Side-chain changes in an antibody Fv against the RQC P-site tRNA stabilizing factor

The target is the RQC P-site tRNA stabilizing factor, a small protein from bacteria of the Terrabacteria group. The site spans the acidic end of a helix, neighbouring strands rich in leucine and valine, their loops, and part of the C-terminal tail.

Target sequence: MRIDKFLKVTRLVKRRETAKELCEDGDVLLNGKAAKAMSEVNPGDLLTLVLGRHTIVAKILDVRPFANKESAASLYEIVSDTIAERSTPNA

Starting Fv: VH: EVQLVQSGAEVKKPGASVKVSCKASGYTGTNLRIHWVRQAPGQGLEWIGGISSKWDTAIYRRKFQGRVTMTADTSTSTVYMELSSLRSEDTAVYYCARQSGQSLGYWGQGTLVTVSS VL: DVQVTQSPSSLSASVGDRVTITCRSSQSTLNWYVFSYLSWYLHKPGKAPQLLIYEASNRASGVPDRFSGSGSGTDFTLTISSLQPEDFATYYCMQRVGVYFTFGQGTKVEIK

Every structure and outcome here is a computed prediction, untested by experiment. Binder residues are marked VH or VL and numbered sequentially along each chain. Each variant is made from the current lead, the best design so far, and compared with it.

Consider VH Trp55 to Phe with VH Gln102 to Asn. Predicted affinity is about that of the starting design, which remains the current lead. In CDR-H2, the smaller ring shifts from target Thr18 to Leu22 and Gly52. In CDR-H3, the shorter amide loses a hydrogen bond to the backbone of target Gly26. The two effects may be small, or they may cancel.

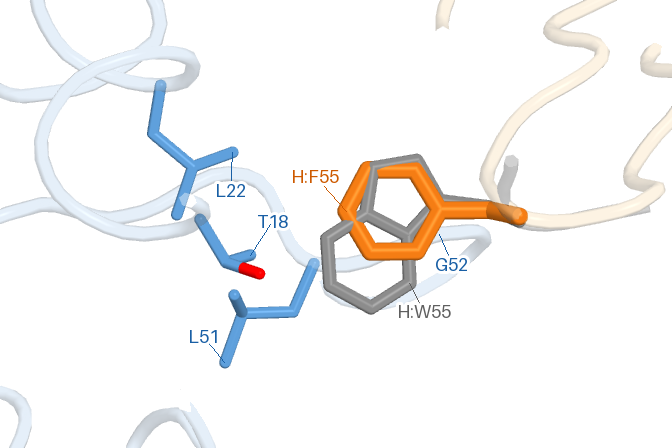
VH Trp55 to Phe, with the old side chain gray, the new one orange, and target Thr18, Leu22, Leu51 and Gly52 blue. Dashes in these pictures mark polar contacts in a single prediction; only those that persist from model to model count as bonds in the text.

Here is how VH Trp55 to Phe fares with VL Tyr37 to Phe: the variant is predicted to bind better, and it becomes the current lead. VH Phe55 leaves target Thr18 for the greasy patch of Leu22, Leu51 and Gly52. VL Phe37, in CDR-L1, stays against target Leu29 but eases away from Ala34. Both new rings lack polar groups, which may suit their leucine neighbours, though neither change can be credited alone.

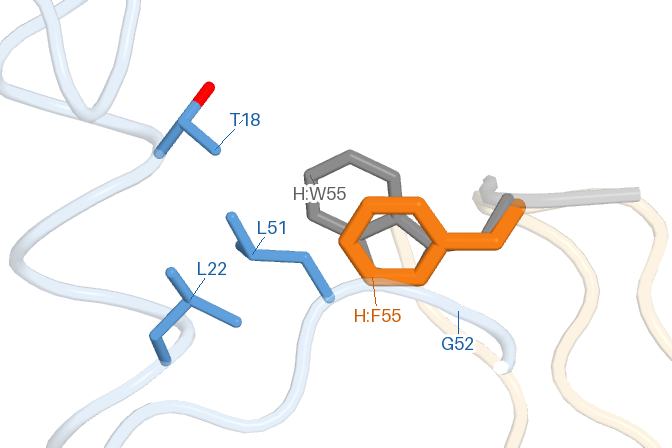
VH Trp55 to Phe beside target Thr18, Leu22, Leu51 and Gly52.

For VL Phe35 to Tyr with VL Tyr100 to Leu, predicted affinity falls far below the current lead's. VL Phe35, in CDR-L1, normally nestles among target Asp27, Val28, Leu29, Thr48, Leu49 and Val50, while VL Tyr100, in CDR-L3, rests on target Ala84. The variant has no reliable modelled complex, so its contacts are unknown. An extra hydroxyl may fit poorly in that snug spot, but the leucine could also contribute.

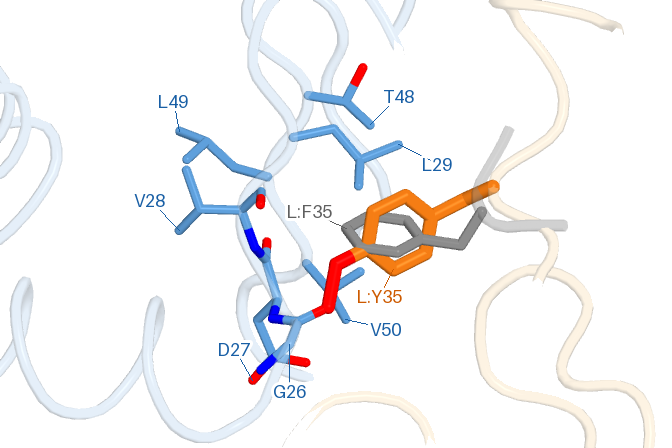
VL Phe35 to Tyr among target Asp27, Val28, Leu29, Thr48, Leu49 and Val50.

In the model, VL Arg96 to Tyr appears to compromise binding severely. This CDR-L3 arginine forms a salt bridge with target Asp27 and a hydrogen bond to the backbone of Gly26. With tyrosine, the Fv cannot be placed with any certainty. Because the change stands alone, the position clearly matters, probably because a neutral ring cannot replace the charge pairing.

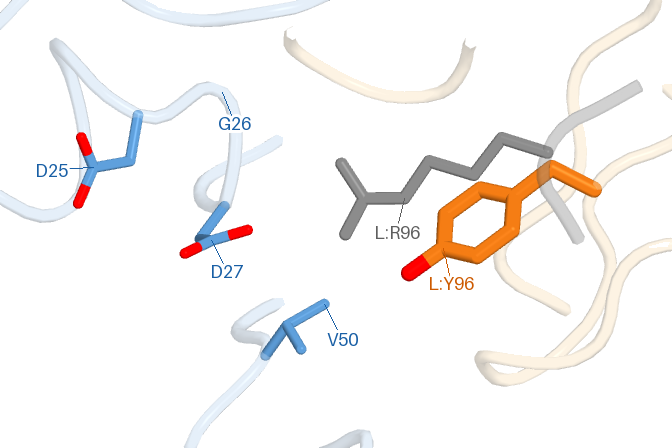
VL Arg96 to Tyr near target Asp25, Gly26, Asp27 and Val50.

Introducing VL Tyr33 to Arg and VL Tyr100 to Ile decreases predicted affinity. VL Tyr33, in CDR-L1, lies against target Val79, whereas arginine only grazes Val57 and Val79, a nonpolar surface that offers little to a charge. VL Ile100 gives up the contact with target Ala84. Elsewhere, VH Lys54 now sits near target Arg15, bringing two positive charges together.

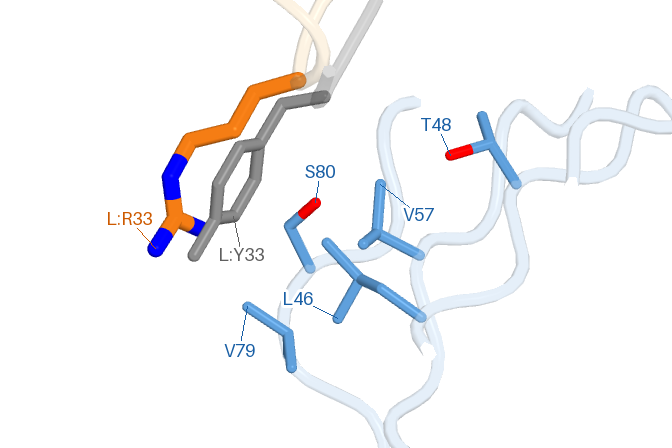
VL Tyr33 to Arg near target Leu46, Thr48, Val57 and Val79.

In the variant with VL Asn31 to Asp and VL Trp32 to Ile, the modelled interaction is weakened. Both lie in CDR-L1, where position 31 has no lasting contact either way. The tryptophan covers target Asn31, Gly32 and Leu46 and makes a backbone hydrogen bond to Thr48, while isoleucine keeps only Leu46. VH Gln65 also loses its bond to the backbone of target Arg86, and VH Lys54 again approaches target Arg15. The cost cannot be assigned to either change.

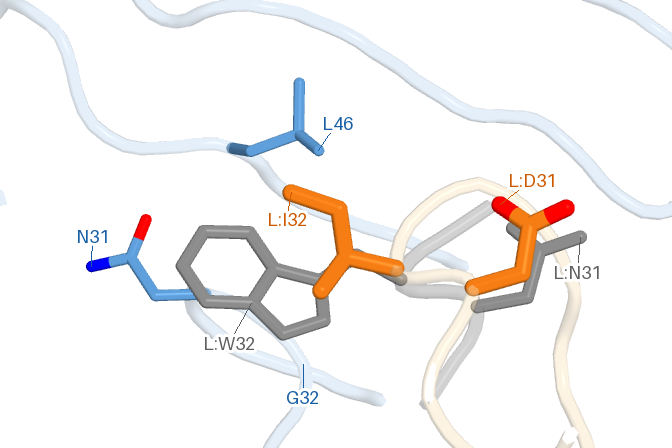
VL Trp32 to Ile and VL Asn31 to Asp beside target Asn31, Gly32 and Leu46.

Consider VH Lys54 to Leu. Predicted affinity is raised greatly, and this variant becomes the current lead. The CDR-H2 residue still touches target Thr18 but surrenders a salt bridge with Glu21. Around it, VH Arg98 gains a salt bridge with target Asp25, and backbone hydrogen bonds form from VH Ala58 to target Arg53 and from VL Tyr33 to target Thr48, although VH Gln65 loses its bond to target Arg86. Leucine plausibly keeps the packing without placing a charge near target Arg15. An individual salt bridge is not always worth keeping.

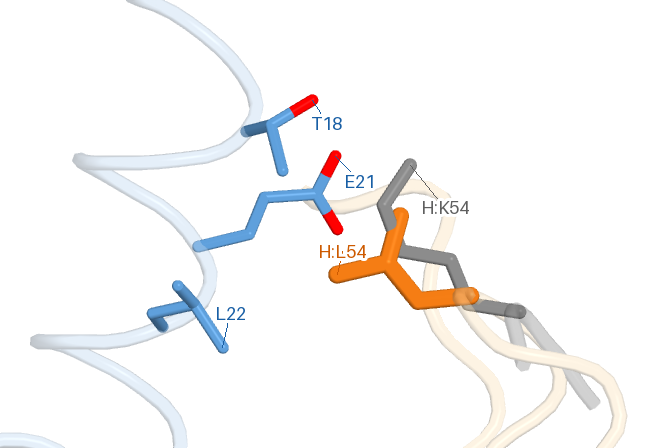
VH Lys54 to Leu beside target Thr18, Glu21 and Leu22.

Here is the result for VH Gln102 to Asn alone: it is expected to bind about the same, so the current lead stays. Glutamine leans on target Gly26 and bonds to its backbone, while asparagine only brushes Gly26 and Ala34. That hydrogen bond seems to contribute little.

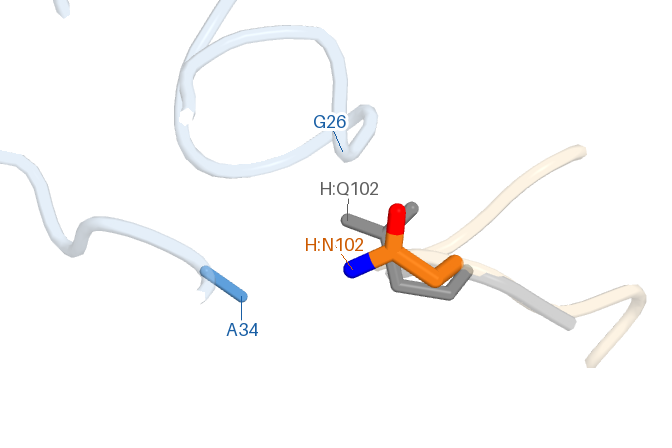
VH Gln102 to Asn near target Gly26 and Ala34.

For VH Phe55 to Val with VH Thr57 to Ser, computed affinity is sharply diminished. Both CDR-H2 residues keep target Gly52, but valine loses Leu22 and Leu51, and serine loses Arg53. The bond from VH Ala58 to target Arg53 also goes. New contacts from VH Leu54 to target Glu21 and from VL Tyr100 to target Glu85 do not compensate. This loop probably needs enough bulk to cover its patch.

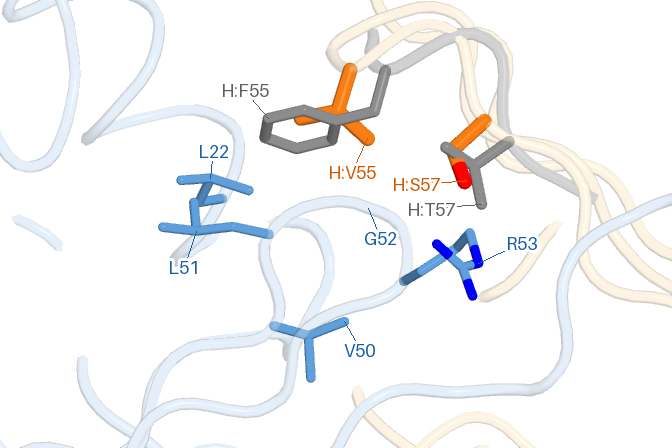
VH Phe55 to Val and VH Thr57 to Ser beside target Leu22, Leu51, Gly52 and Arg53.

By the predictions, VH Asn31 to Asp with VH Arg98 to Ser appears to damage binding badly. VH Asn31, in CDR-H1, hydrogen-bonds to target Asp25 and, through its backbone, to Glu21. Aspartate instead sets a negative charge against Asp25, while serine in CDR-H3 removes a salt bridge to that same residue. VH Arg33 picks up a bridge to target Asp25, but the overall charge match is likely poorer.

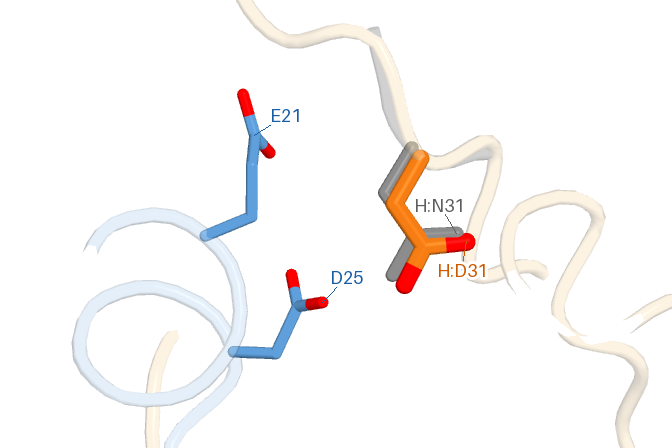
VH Asn31 to Asp beside target Glu21 and Asp25.

Introducing VL Tyr33 to Arg and VL Tyr100 to Asn lowers expected affinity. Arginine keeps target Val57 but loses the packing against Leu46 and the backbone bond to Thr48. VL Asn100 drops faint contacts with target Ala84 and Glu85. Both variants carrying VL Arg33 fare worse, which suggests a ring suits this surface, though both also replace VL Tyr100.

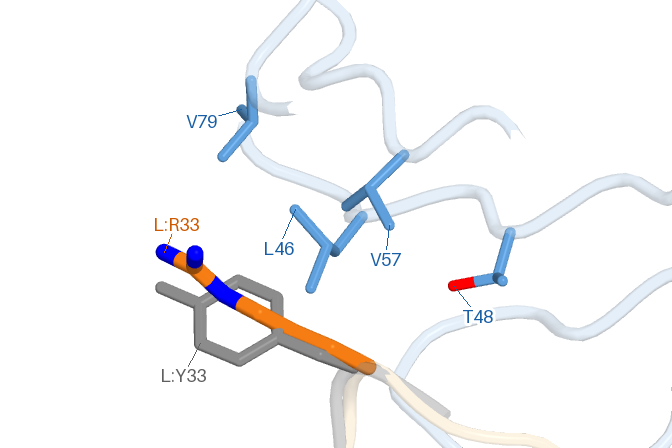
VL Tyr33 to Arg beside target Leu46, Thr48, Val57 and Val79.

In the variant with VH Gly29 to Asn and VH Gln99 to Asn, the predicted interaction is preserved, and neither change is kept. In CDR-H1, glycine hardly reaches target Glu21, whereas asparagine rests on it and hydrogen-bonds to Glu24 and Asp25. VH Asn99, in CDR-H3, retains the bond to the backbone of target Asp25. The added bonds bring no clear gain, perhaps because they merely replace bonds to water.

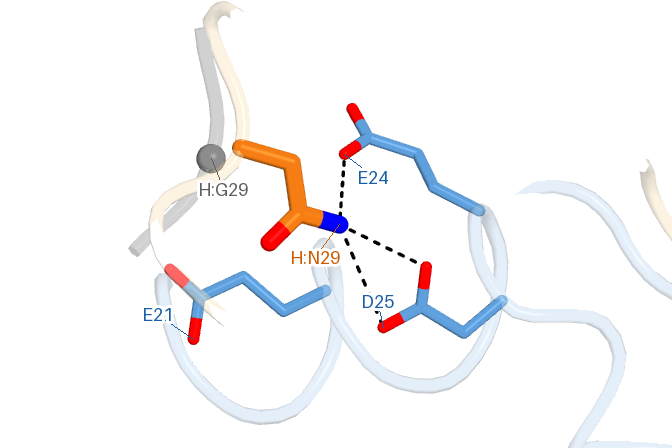
VH Gly29 to Asn near target Glu21, Glu24 and Asp25.

Consider VL Val34 to Ile with VL Glu55 to Asp. Modelled affinity is essentially level, and the current lead stands. Either residue at VL position 34, in CDR-L1, just skims target Leu29, and shortening the CDR-L2 acid removes only a marginal contact with target Ala34. These are conservative changes at the rim of the interface.

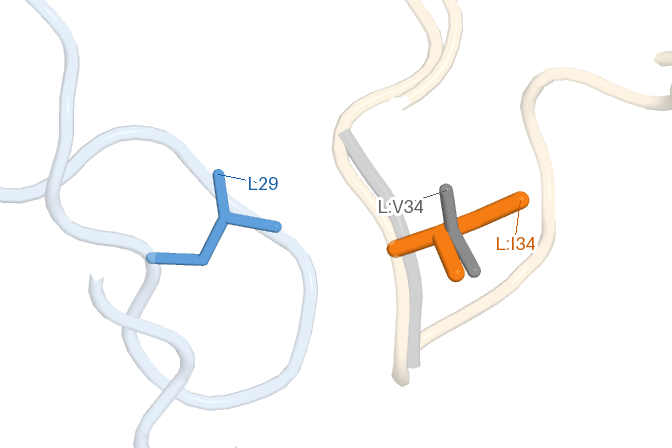
VL Val34 to Ile near target Leu29.

Here is how VH Ala58 to Ser fares: it is predicted to bind about as well, and is not carried forward. This CDR-H2 position keeps its hydrogen bond to target Arg53 and loses the one to Ser87. Both use the binder's backbone, which may explain why a small side-chain change matters little.

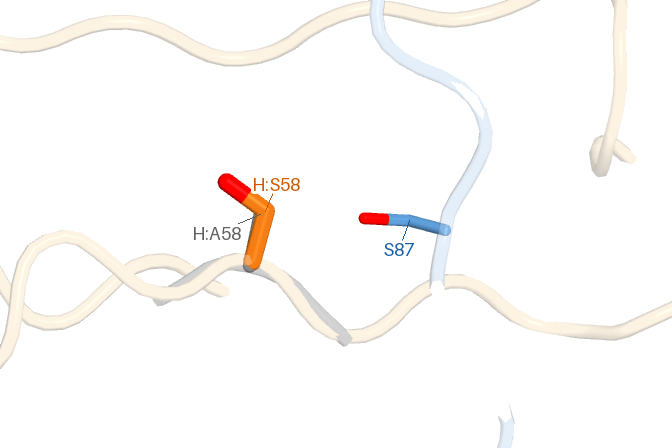
VH Ala58 to Ser near target Ser87.

For VH Phe55 to Trp, predicted affinity is retained, and the current lead keeps phenylalanine. Tryptophan now covers the same target Leu22, Leu51 and Gly52, so either aromatic serves. This hints that VL Phe37 drove the earlier paired gain, although the neighbouring VH position 54 has changed since then.

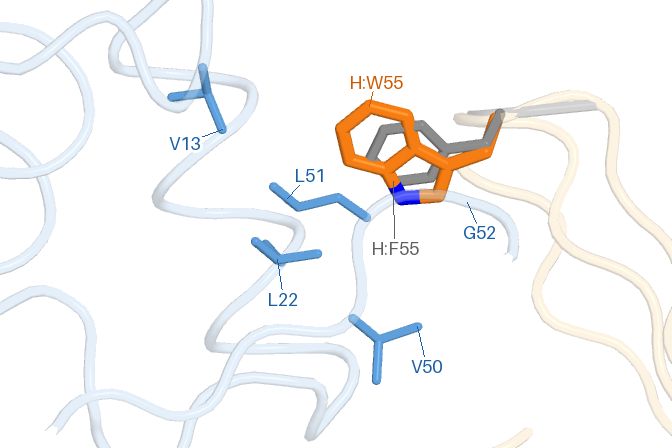
VH Phe55 to Trp beside target Leu22, Val50, Leu51 and Gly52.

In the model, VH Gly101 to Glu with VL Trp32 to Ile appears to boost binding, and both join the current lead. In CDR-H3, glycine's glancing contacts give way to a backbone-to-backbone hydrogen bond with target Glu24. VH Gln102 gains a similar bond with target Asp25, and VH Gln99 bonds to target Asp27. VL Ile32 settles on target Gly32, where tryptophan had been sitting loosely, though VL Tyr33 loses its bond to target Thr48. An acid is unexpected beside this acidic helix, so any benefit from it may come through loop shape. Neither change is tested alone.

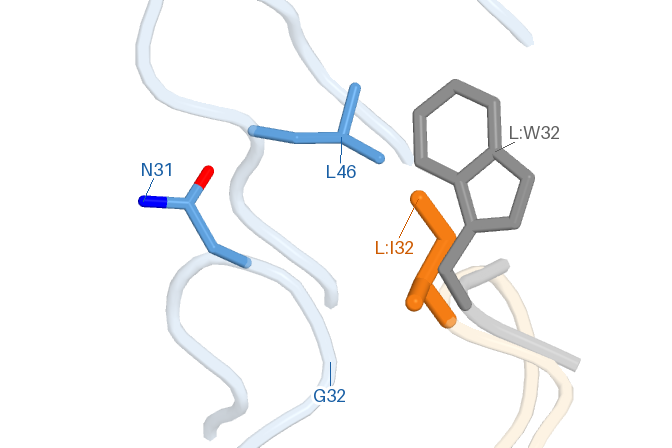
VL Trp32 to Ile beside target Asn31, Gly32 and Leu46.

This variant is the best overall, with a confidently modelled interface and far better predicted binding than the start. It carries VH Lys54 to Leu, VH Trp55 to Phe, VH Gly101 to Glu, VL Trp32 to Ile and VL Tyr37 to Phe.

Final Fv: VH: EVQLVQSGAEVKKPGASVKVSCKASGYTGTNLRIHWVRQAPGQGLEWIGGISSLFDTAIYRRKFQGRVTMTADTSTSTVYMELSSLRSEDTAVYYCARQSEQSLGYWGQGTLVTVSS VL: DVQVTQSPSSLSASVGDRVTITCRSSQSTLNIYVFSFLSWYLHKPGKAPQLLIYEASNRASGVPDRFSGSGSGTDFTLTISSLQPEDFATYYCMQRVGVYFTFGQGTKVEIK

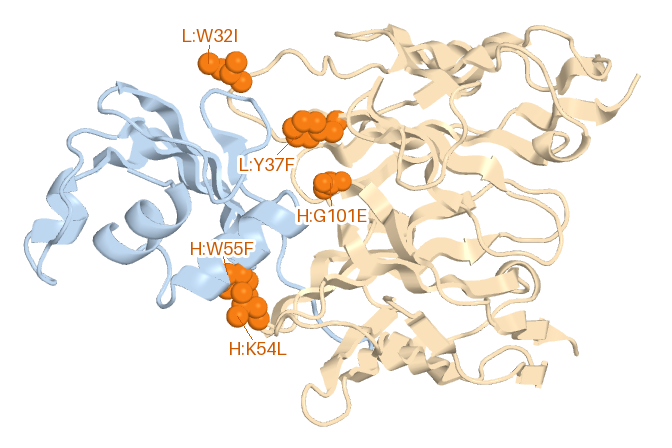
The whole final complex, with the target pale blue, the binder pale orange, and side chains that differ from the start as orange spheres.

The predictions favor a binder that meets target Asp25 and Asp27 with positive charges and hydrogen-bond donors. VL Arg96 has the clearest support, joined by VH Arg33, VH Arg98 and a neutral VH Asn31. Around this polar centre they favor nonpolar packing: leucine over lysine at VH 54, a large aromatic at VH 55 with threonine at VH 57, and VL Tyr33, Phe35 and Phe37 across the target's strands. VH Glu101 and VL Ile32 are favored as a pair.

They disfavor trading VL Arg96 for tyrosine. On the evidence of paired changes, they also disfavor an acid at VH 31 with loss of VH Arg98, smaller side chains at VH 55 and 57, and arginine at VL 33 or tyrosine at VL 35 alongside loss of VL Tyr100. Conservative changes and extra hydrogen bonds at the rim make little predicted difference.